The target was the protein TusB, with the sequence: MSTLHIFSKPLAYYDSTQLENIIKDTDKVLLVGDACYAAKQYMQLNDSLLLLLEDAHARAIKLSLGQTLINYDEFVALTLSTNQSITW

The starting design was a minibinder of 93 residues: NPDLDIRRDVLTKQDIPMHRVVAHLLKKAGVKDFRIDEDGNLDAEPFDPVVIEVDGQPVTVTLQPDPDDPNVWRFTIESGGRVKIYLMRKRRQ

The site centred on a TusB helix running from Y72 to S81, which presented the hydrophobic side chains of F75, V76 and L80 alongside the acidic D73. Beyond this helix lay a loop and strand spanning T82 to T87, and nearby were the target's nonpolar I6 and V32 and acidic E54 and D55. The binder laid its first helix across this surface, with further contacts from its strands and a loop. All structures and effects described here were computed predictions, not measurements. Each step made one or more replacements in the best binder so far, termed the template, and was judged against it.

With V21M in place, the binder was predicted to outperform the starting design by a wide margin, and this variant became the template. Position 21 lay in the binder's first helix, where valine had rested against the target's F75. Methionine kept that contact and extended to V76 and T79, although the binder's M18 lost its own contact with T79. A longer side chain, free of valine's branching near the backbone, probably fitted this largely nonpolar face of the target helix more fully.

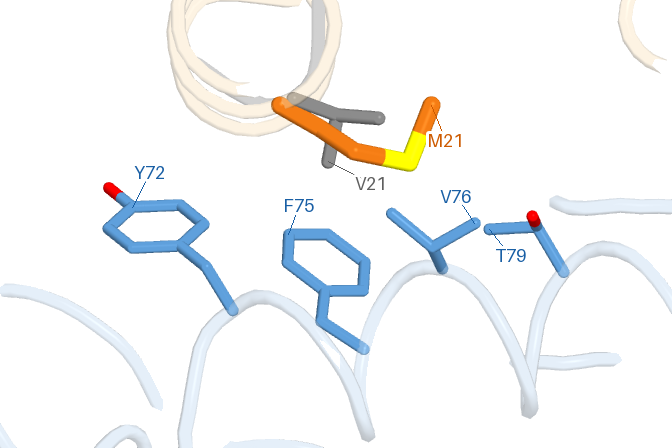
V21M is shown with the old side chain in gray, the new one in orange, and target residues Y72, F75, V76 and T79 in blue. Each close-up shows one of several predicted models, with close polar atoms joined by dashes; the discussion ignores those that don't recur across predictions.

The replacement R82K, in the binder's seventh strand, was probably a neutral change and was not retained. Arginine had hydrogen bonded to the backbone of the target's L80 and lain against L80 and S81. Lysine preserved the positive charge but kept only the packing with L80, which suggested that the other interactions contributed little in this template.

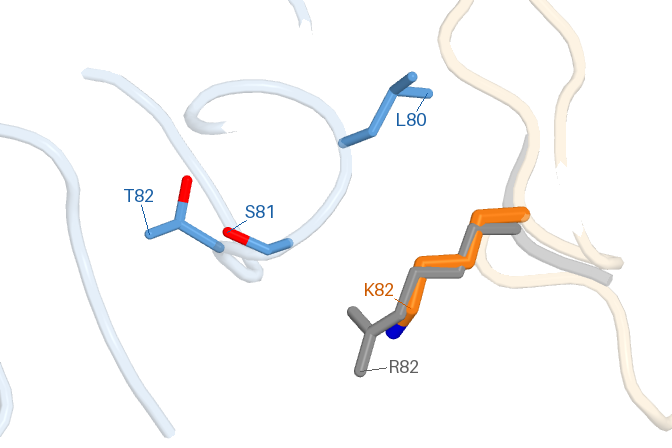
R82K is shown beside target residues L80, S81 and T82.

After R20E, the binder's modelled hold on the target was neither tighter nor looser, and the template stood. From the first helix, arginine had formed salt bridges with the target's E54 and D55 and had both hydrogen bonded to and packed against Y72. Glutamate retained only the packing. Reversing a charge beside an acidic patch would ordinarily be costly, and the contacts did not explain why it was tolerated.

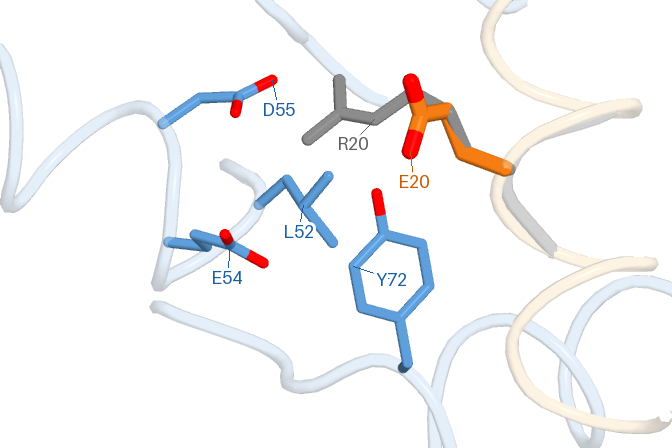
R20E is shown with target residues L52, E54, D55 and Y72.

Introducing L25Y into the first helix greatly decreased the binder's predicted affinity, so leucine was kept. Leucine had made a simple hydrophobic contact with the target's V76. Tyrosine maintained it, leaned on Y72, and hydrogen bonded to D73 and to the backbone of Y72 and D73. Elsewhere along the binder's helix, however, P17 parted from target F75, M21 parted from target T79, and H24 lost its hydrogen bond to target D73. The bulky ring may have shifted the helix out of its seat, gaining local contacts at the expense of the wider fit.

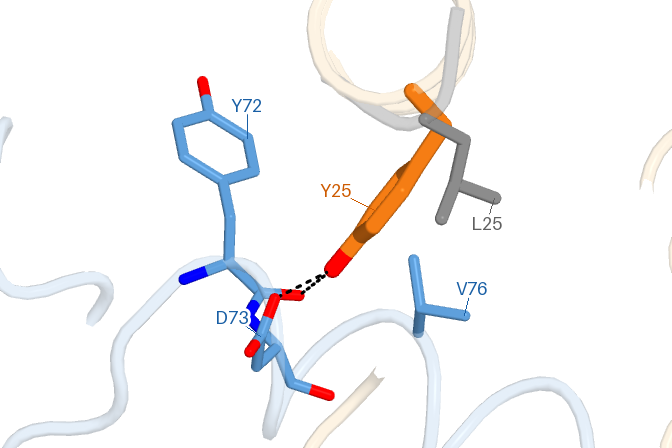
L25Y is shown against target residues Y72, D73 and V76.

With S79N in the binder's sixth strand, the target was predicted to be engaged about as well as by the template, which stayed unchanged. Serine only grazed the target's L80, as did asparagine. An exchange between small polar residues at the margin of the interface apparently offered little to gain or lose.

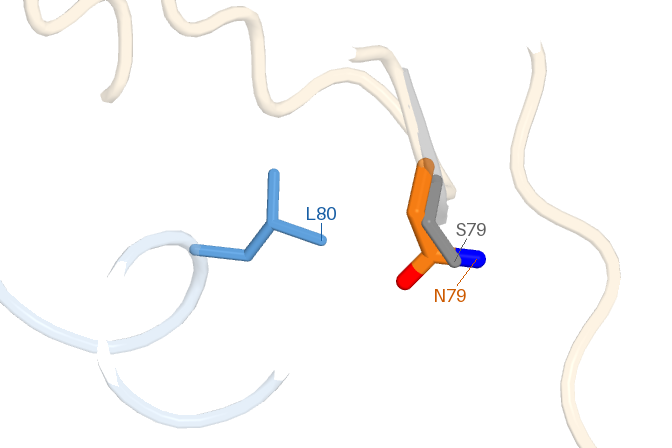
S79N is shown near target residue L80.

Swapping in R7F + M21Q gave a design expected to bind much like the template, and neither replacement was carried forward. In the binder's first strand, phenylalanine packed against the target's N83, where arginine had hydrogen bonded to the backbone. Glutamine at position 21 still lay against target F75 and V76, and formed hydrogen bonds to T79 and the F75 backbone. The binder's R82 also gained a bond to the backbone of target T82. Glutamine is close to methionine in length and may have filled the same space with its amide satisfied, although opposing effects of the paired replacements could not be excluded.

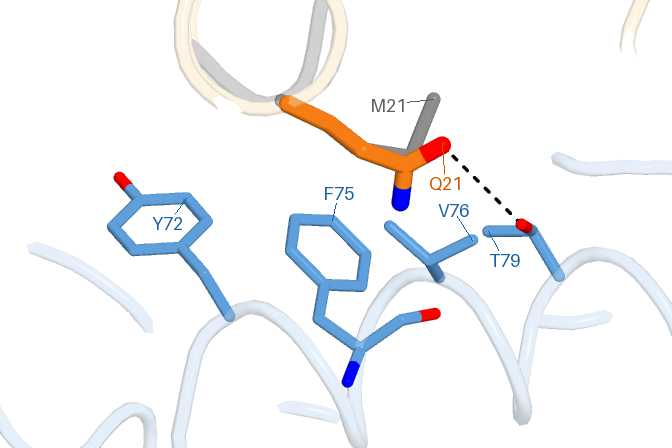
M21Q is shown among target residues Y72, F75, V76 and T79.

Carrying K84R, the binder outperformed the template in the prediction and took its place. Lysine, in the seventh strand, had donated hydrogen bonds to the backbone of the target's T79, T82 and N83. Arginine bonded instead to the backbone of T79, L80 and T82, while preserving the packing against T79 and L80. The end of a helix exposes carbonyl oxygens that lack partners within the helix, and the broad, positively charged guanidinium group plausibly capped these better than the amine of lysine.

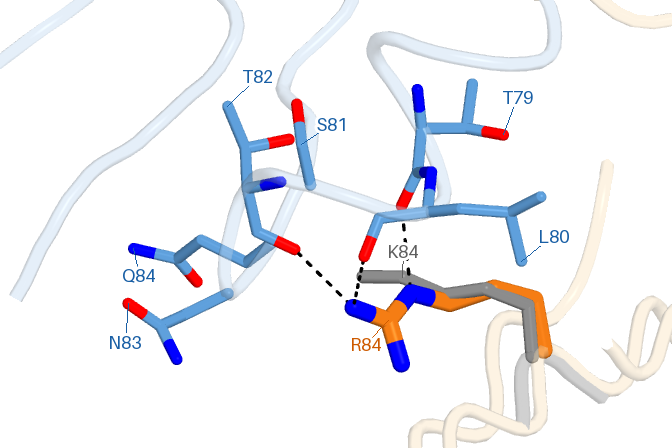
K84R is shown beside the target segment from T79 to Q84.

The loop replacement Q14D probably made no difference to computed binding and was set aside. Both glutamine and aspartate had only a glancing contact with the target's T87. Shortening the side chain and adding a negative charge thus appeared to disturb nothing on which the interface relied.

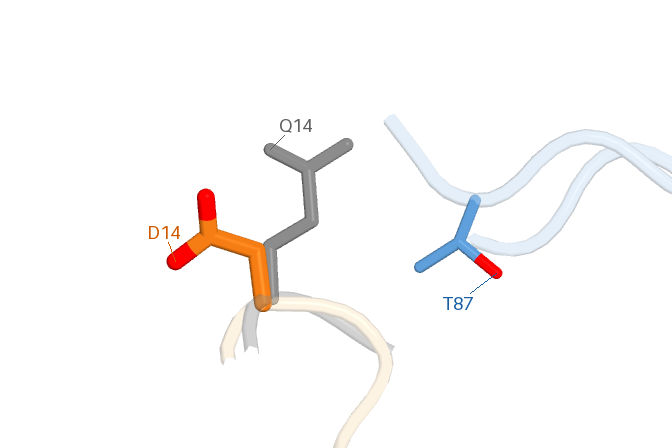
Q14D is shown near target residue T87.

When R82K was made in the template that now contained R84, the predicted hold on the target was essentially unaltered, and arginine remained. This time lysine reproduced both the hydrogen bond to the backbone of target L80 and the packing against that residue, while the binder's I77 lost touch with L80. Either long, basic side chain seemed adequate at position 82.

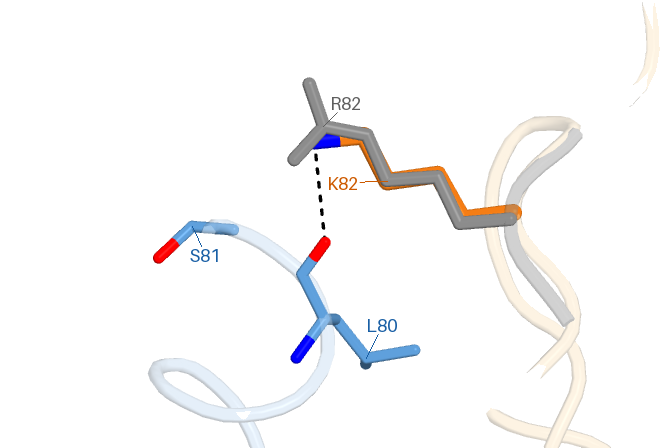
R82K is shown with target residues L80 and S81.

Introducing D9Y + H24Y increased the binder's predicted affinity, and both replacements entered the template. In the first strand, aspartate had scarcely reached the target's S85, whereas tyrosine packed against it and hydrogen bonded to its backbone. In the first helix, Y24 did what histidine had done, lying against target Y72 and hydrogen bonding to D73, but with a larger aromatic surface. The binder's D55 also gained contact with target A77, while its R7 and P17 lost packing with target N83 and F75, respectively, and its D15 lost a hydrogen bond to target T87. Either tyrosine might have improved the fit, and this step could not separate them.

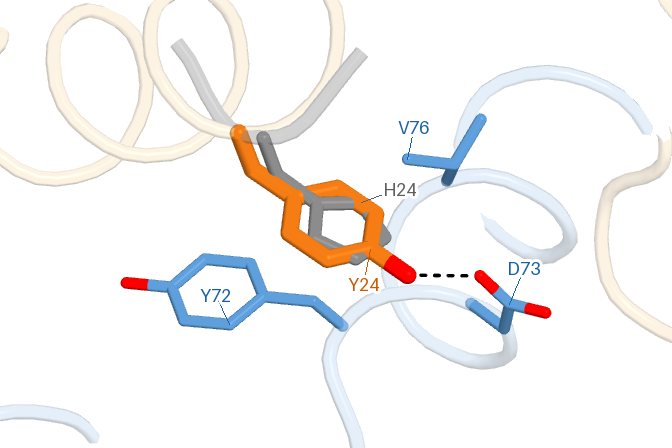
H24Y is shown against target residues Y72, D73 and V76.

With R20K + Y86H in place, the target was engaged less well in the model, and the pair was discarded. Lysine at position 20 still packed against the target's Y72 but lost the hydrogen bond to it and the salt bridges with E54 and D55. In the seventh strand, Y86 had brushed target T79, while histidine made no consistent contact. The lost salt bridges were a tempting explanation, but R20E had removed them from an earlier template without evident cost. The decline therefore could not be assigned to either replacement.

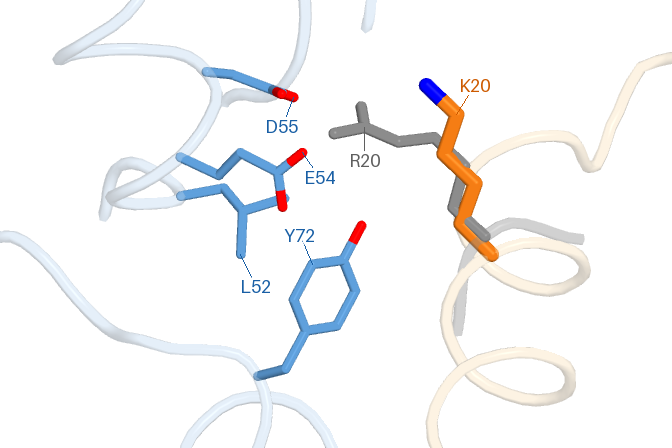
R20K is shown with target residues L52, E54, D55 and Y72.

Swapping in M21L left a binder predicted to behave like the template, which kept its methionine. Leucine packed against the target's F75 and V76 but did not reach T79, so that contact seemed dispensable. Methionine, glutamine and leucine all spanned F75 and V76, whereas valine had reached only F75, which pointed to coverage of this pair as a useful feature of position 21.

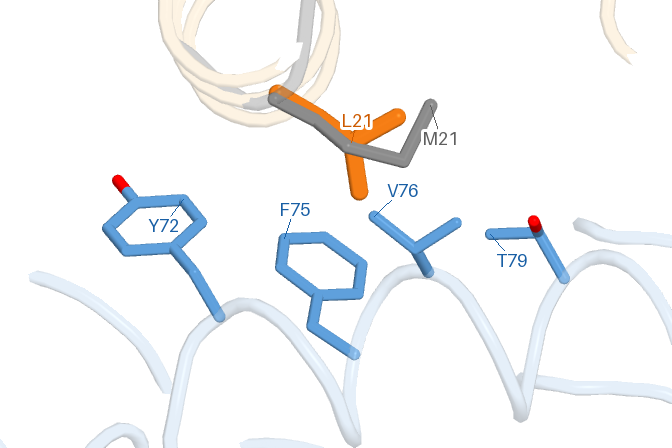
M21L is shown among target residues Y72, F75, V76 and T79.

With D55Y in one of its loops, the binder matched the template in the prediction, and the replacement was not adopted. The binder's aspartate had hydrogen bonded through its backbone to target D73 and packed against D73 and A77, with its charge close to that of target E74. Tyrosine preserved these contacts and exchanged the potential repulsion for packing against E74. The absence of a benefit suggested that the repulsion had been mild, perhaps because water screened it.

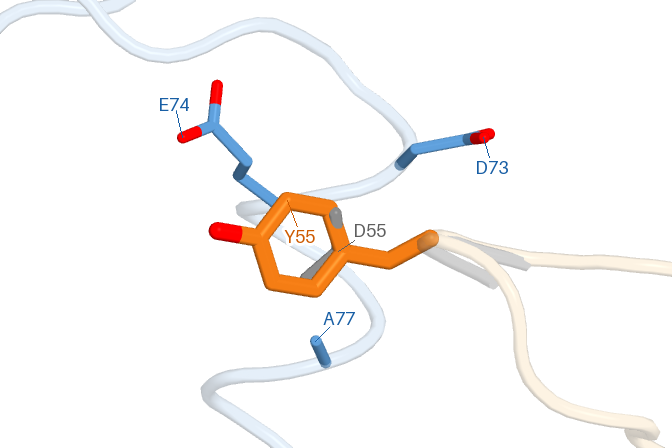
The binder's D55Y is shown beside target residues D73, E74 and A77.

I77L, in the sixth strand, was likely a neutral replacement, and the template was left as it was. Isoleucine had rested on the target's L80, and leucine touched V76 as well. Moving the branch point spread the contact without changing the size or hydrophobicity of the side chain, which may explain the lack of effect.

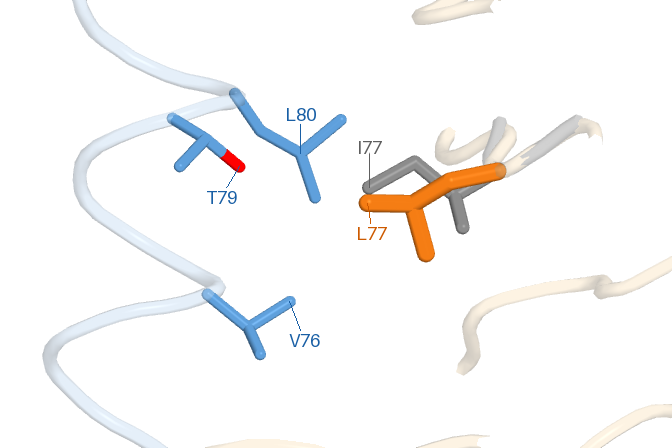
I77L is shown facing target residues V76, T79 and L80.

Y9T neither tightened nor loosened the computed hold on the target, so tyrosine stayed. Threonine gave up both the packing against target S85 and the hydrogen bond to its backbone, and found no lasting partner. The binder's D15 regained its bond to target T87, while its D55 lost contact with target A77. The contacts of Y9 thus appeared unnecessary. This hinted that the gain from D9Y + H24Y had come from Y24, although removal of the aspartate at position 9 remained a possible cause.

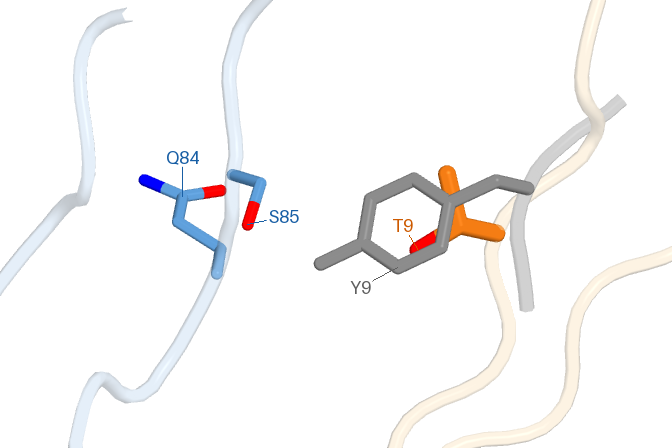
Y9T is shown near target residues Q84 and S85.

Introducing P17L + M21W into the first helix sharply decreased the predicted affinity, and the template was retained. Proline had nestled against the target's I6, V32 and T87; leucine kept V32 and reached F75 but lost I6 and T87. Tryptophan touched F75, V76 and T79 of the target, just as methionine had. Its large, rigid ring may have held the helices apart, or the loss of proline's compact fit may have been responsible, but neither replacement was tested alone.

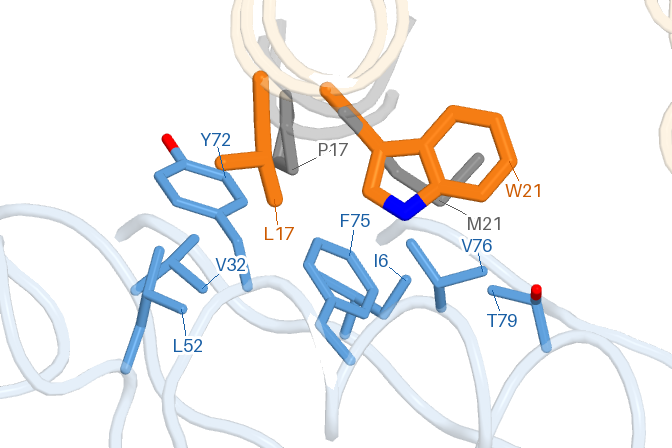
P17L + M21W is shown with target residues I6, V32, L52, Y72, F75, V76 and T79.

With E45K in a binder loop, the target was predicted to be engaged as well as before, and the replacement was not kept. Neither glutamate nor lysine made any persistent contact with TusB, so the charge reversal presumably lay too far from the site to matter.

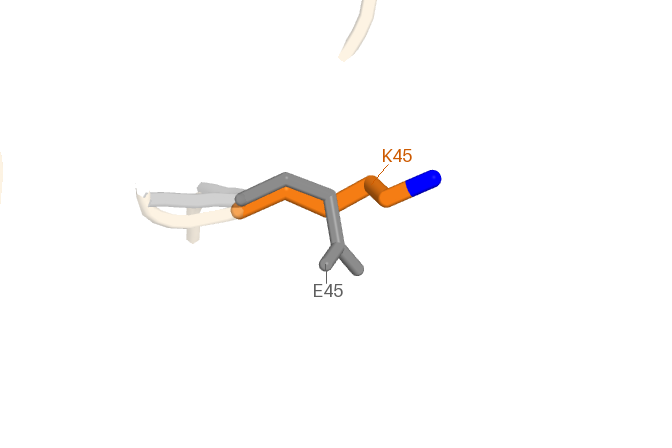
E45K is shown with no target residue close enough to be drawn.

Swapping in I77V produced a design expected to bind much as the template did, and isoleucine was retained. Valine, although smaller by a methylene group, still packed against the target's L80. Together with I77L, this suggested that the position accepted aliphatic side chains of somewhat different shapes and sizes.

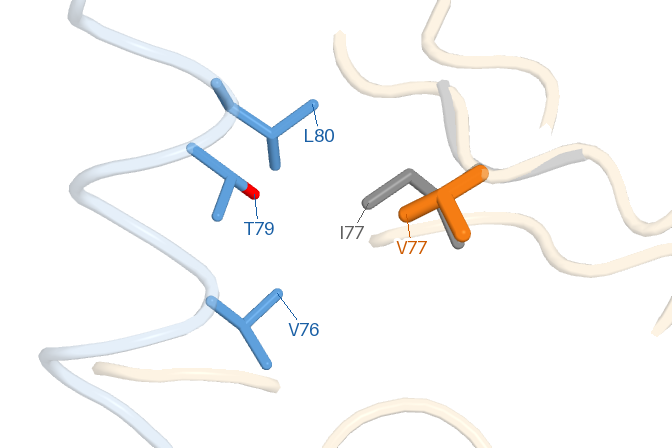
I77V is shown facing target residues V76, T79 and L80.

The best design overall carried D9Y + V21M + H24Y + K84R. It ranked far above the starting design, and its interface was predicted with confidence.

Its sequence was: NPDLDIRRYVLTKQDIPMHRMVAYLLKKAGVKDFRIDEDGNLDAEPFDPVVIEVDGQPVTVTLQPDPDDPNVWRFTIESGGRVRIYLMRKRRQ

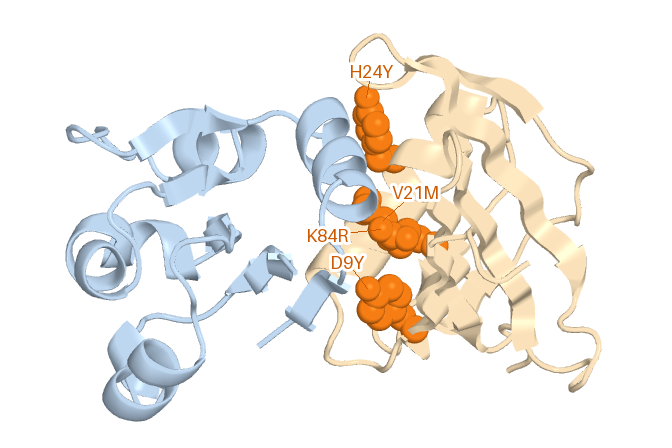
The final complex is shown with the target in pale blue, the binder in pale orange, and the side chains that differ from the start as orange spheres.

Taken together, the predictions favored a binder that covered the nonpolar face of the TusB helix and capped its end. The clearest preferences were for a medium-length side chain at binder position 21, such as methionine or leucine, spanning target F75 and V76, and for arginine at position 84, bonding to the backbone of target T79, L80 and T82. The best design also placed tyrosine at position 24 against target Y72 and D73, although its benefit was seen only together with D9Y. Around these, the predictions supported keeping leucine at 25 on target V76 and, less certainly, proline at 17 against target I6, V32 and T87. The binder's K28 and V54 also contacted the target helix but were never varied.

There was more latitude at position 77, where isoleucine, leucine or valine served against target L80, and at 82, where either basic residue sufficed. Individual replacements at binder positions 9, 14, 20, 45, 55 and 79 made little difference. The predictions disfavored R20K + Y86H and, much more strongly, added bulk in the first helix in the form of L25Y or P17L + M21W. Extra contacts alone were a poor guide, and the favored side chains appeared to be those that filled the available space while leaving the binder's helix seated on the target.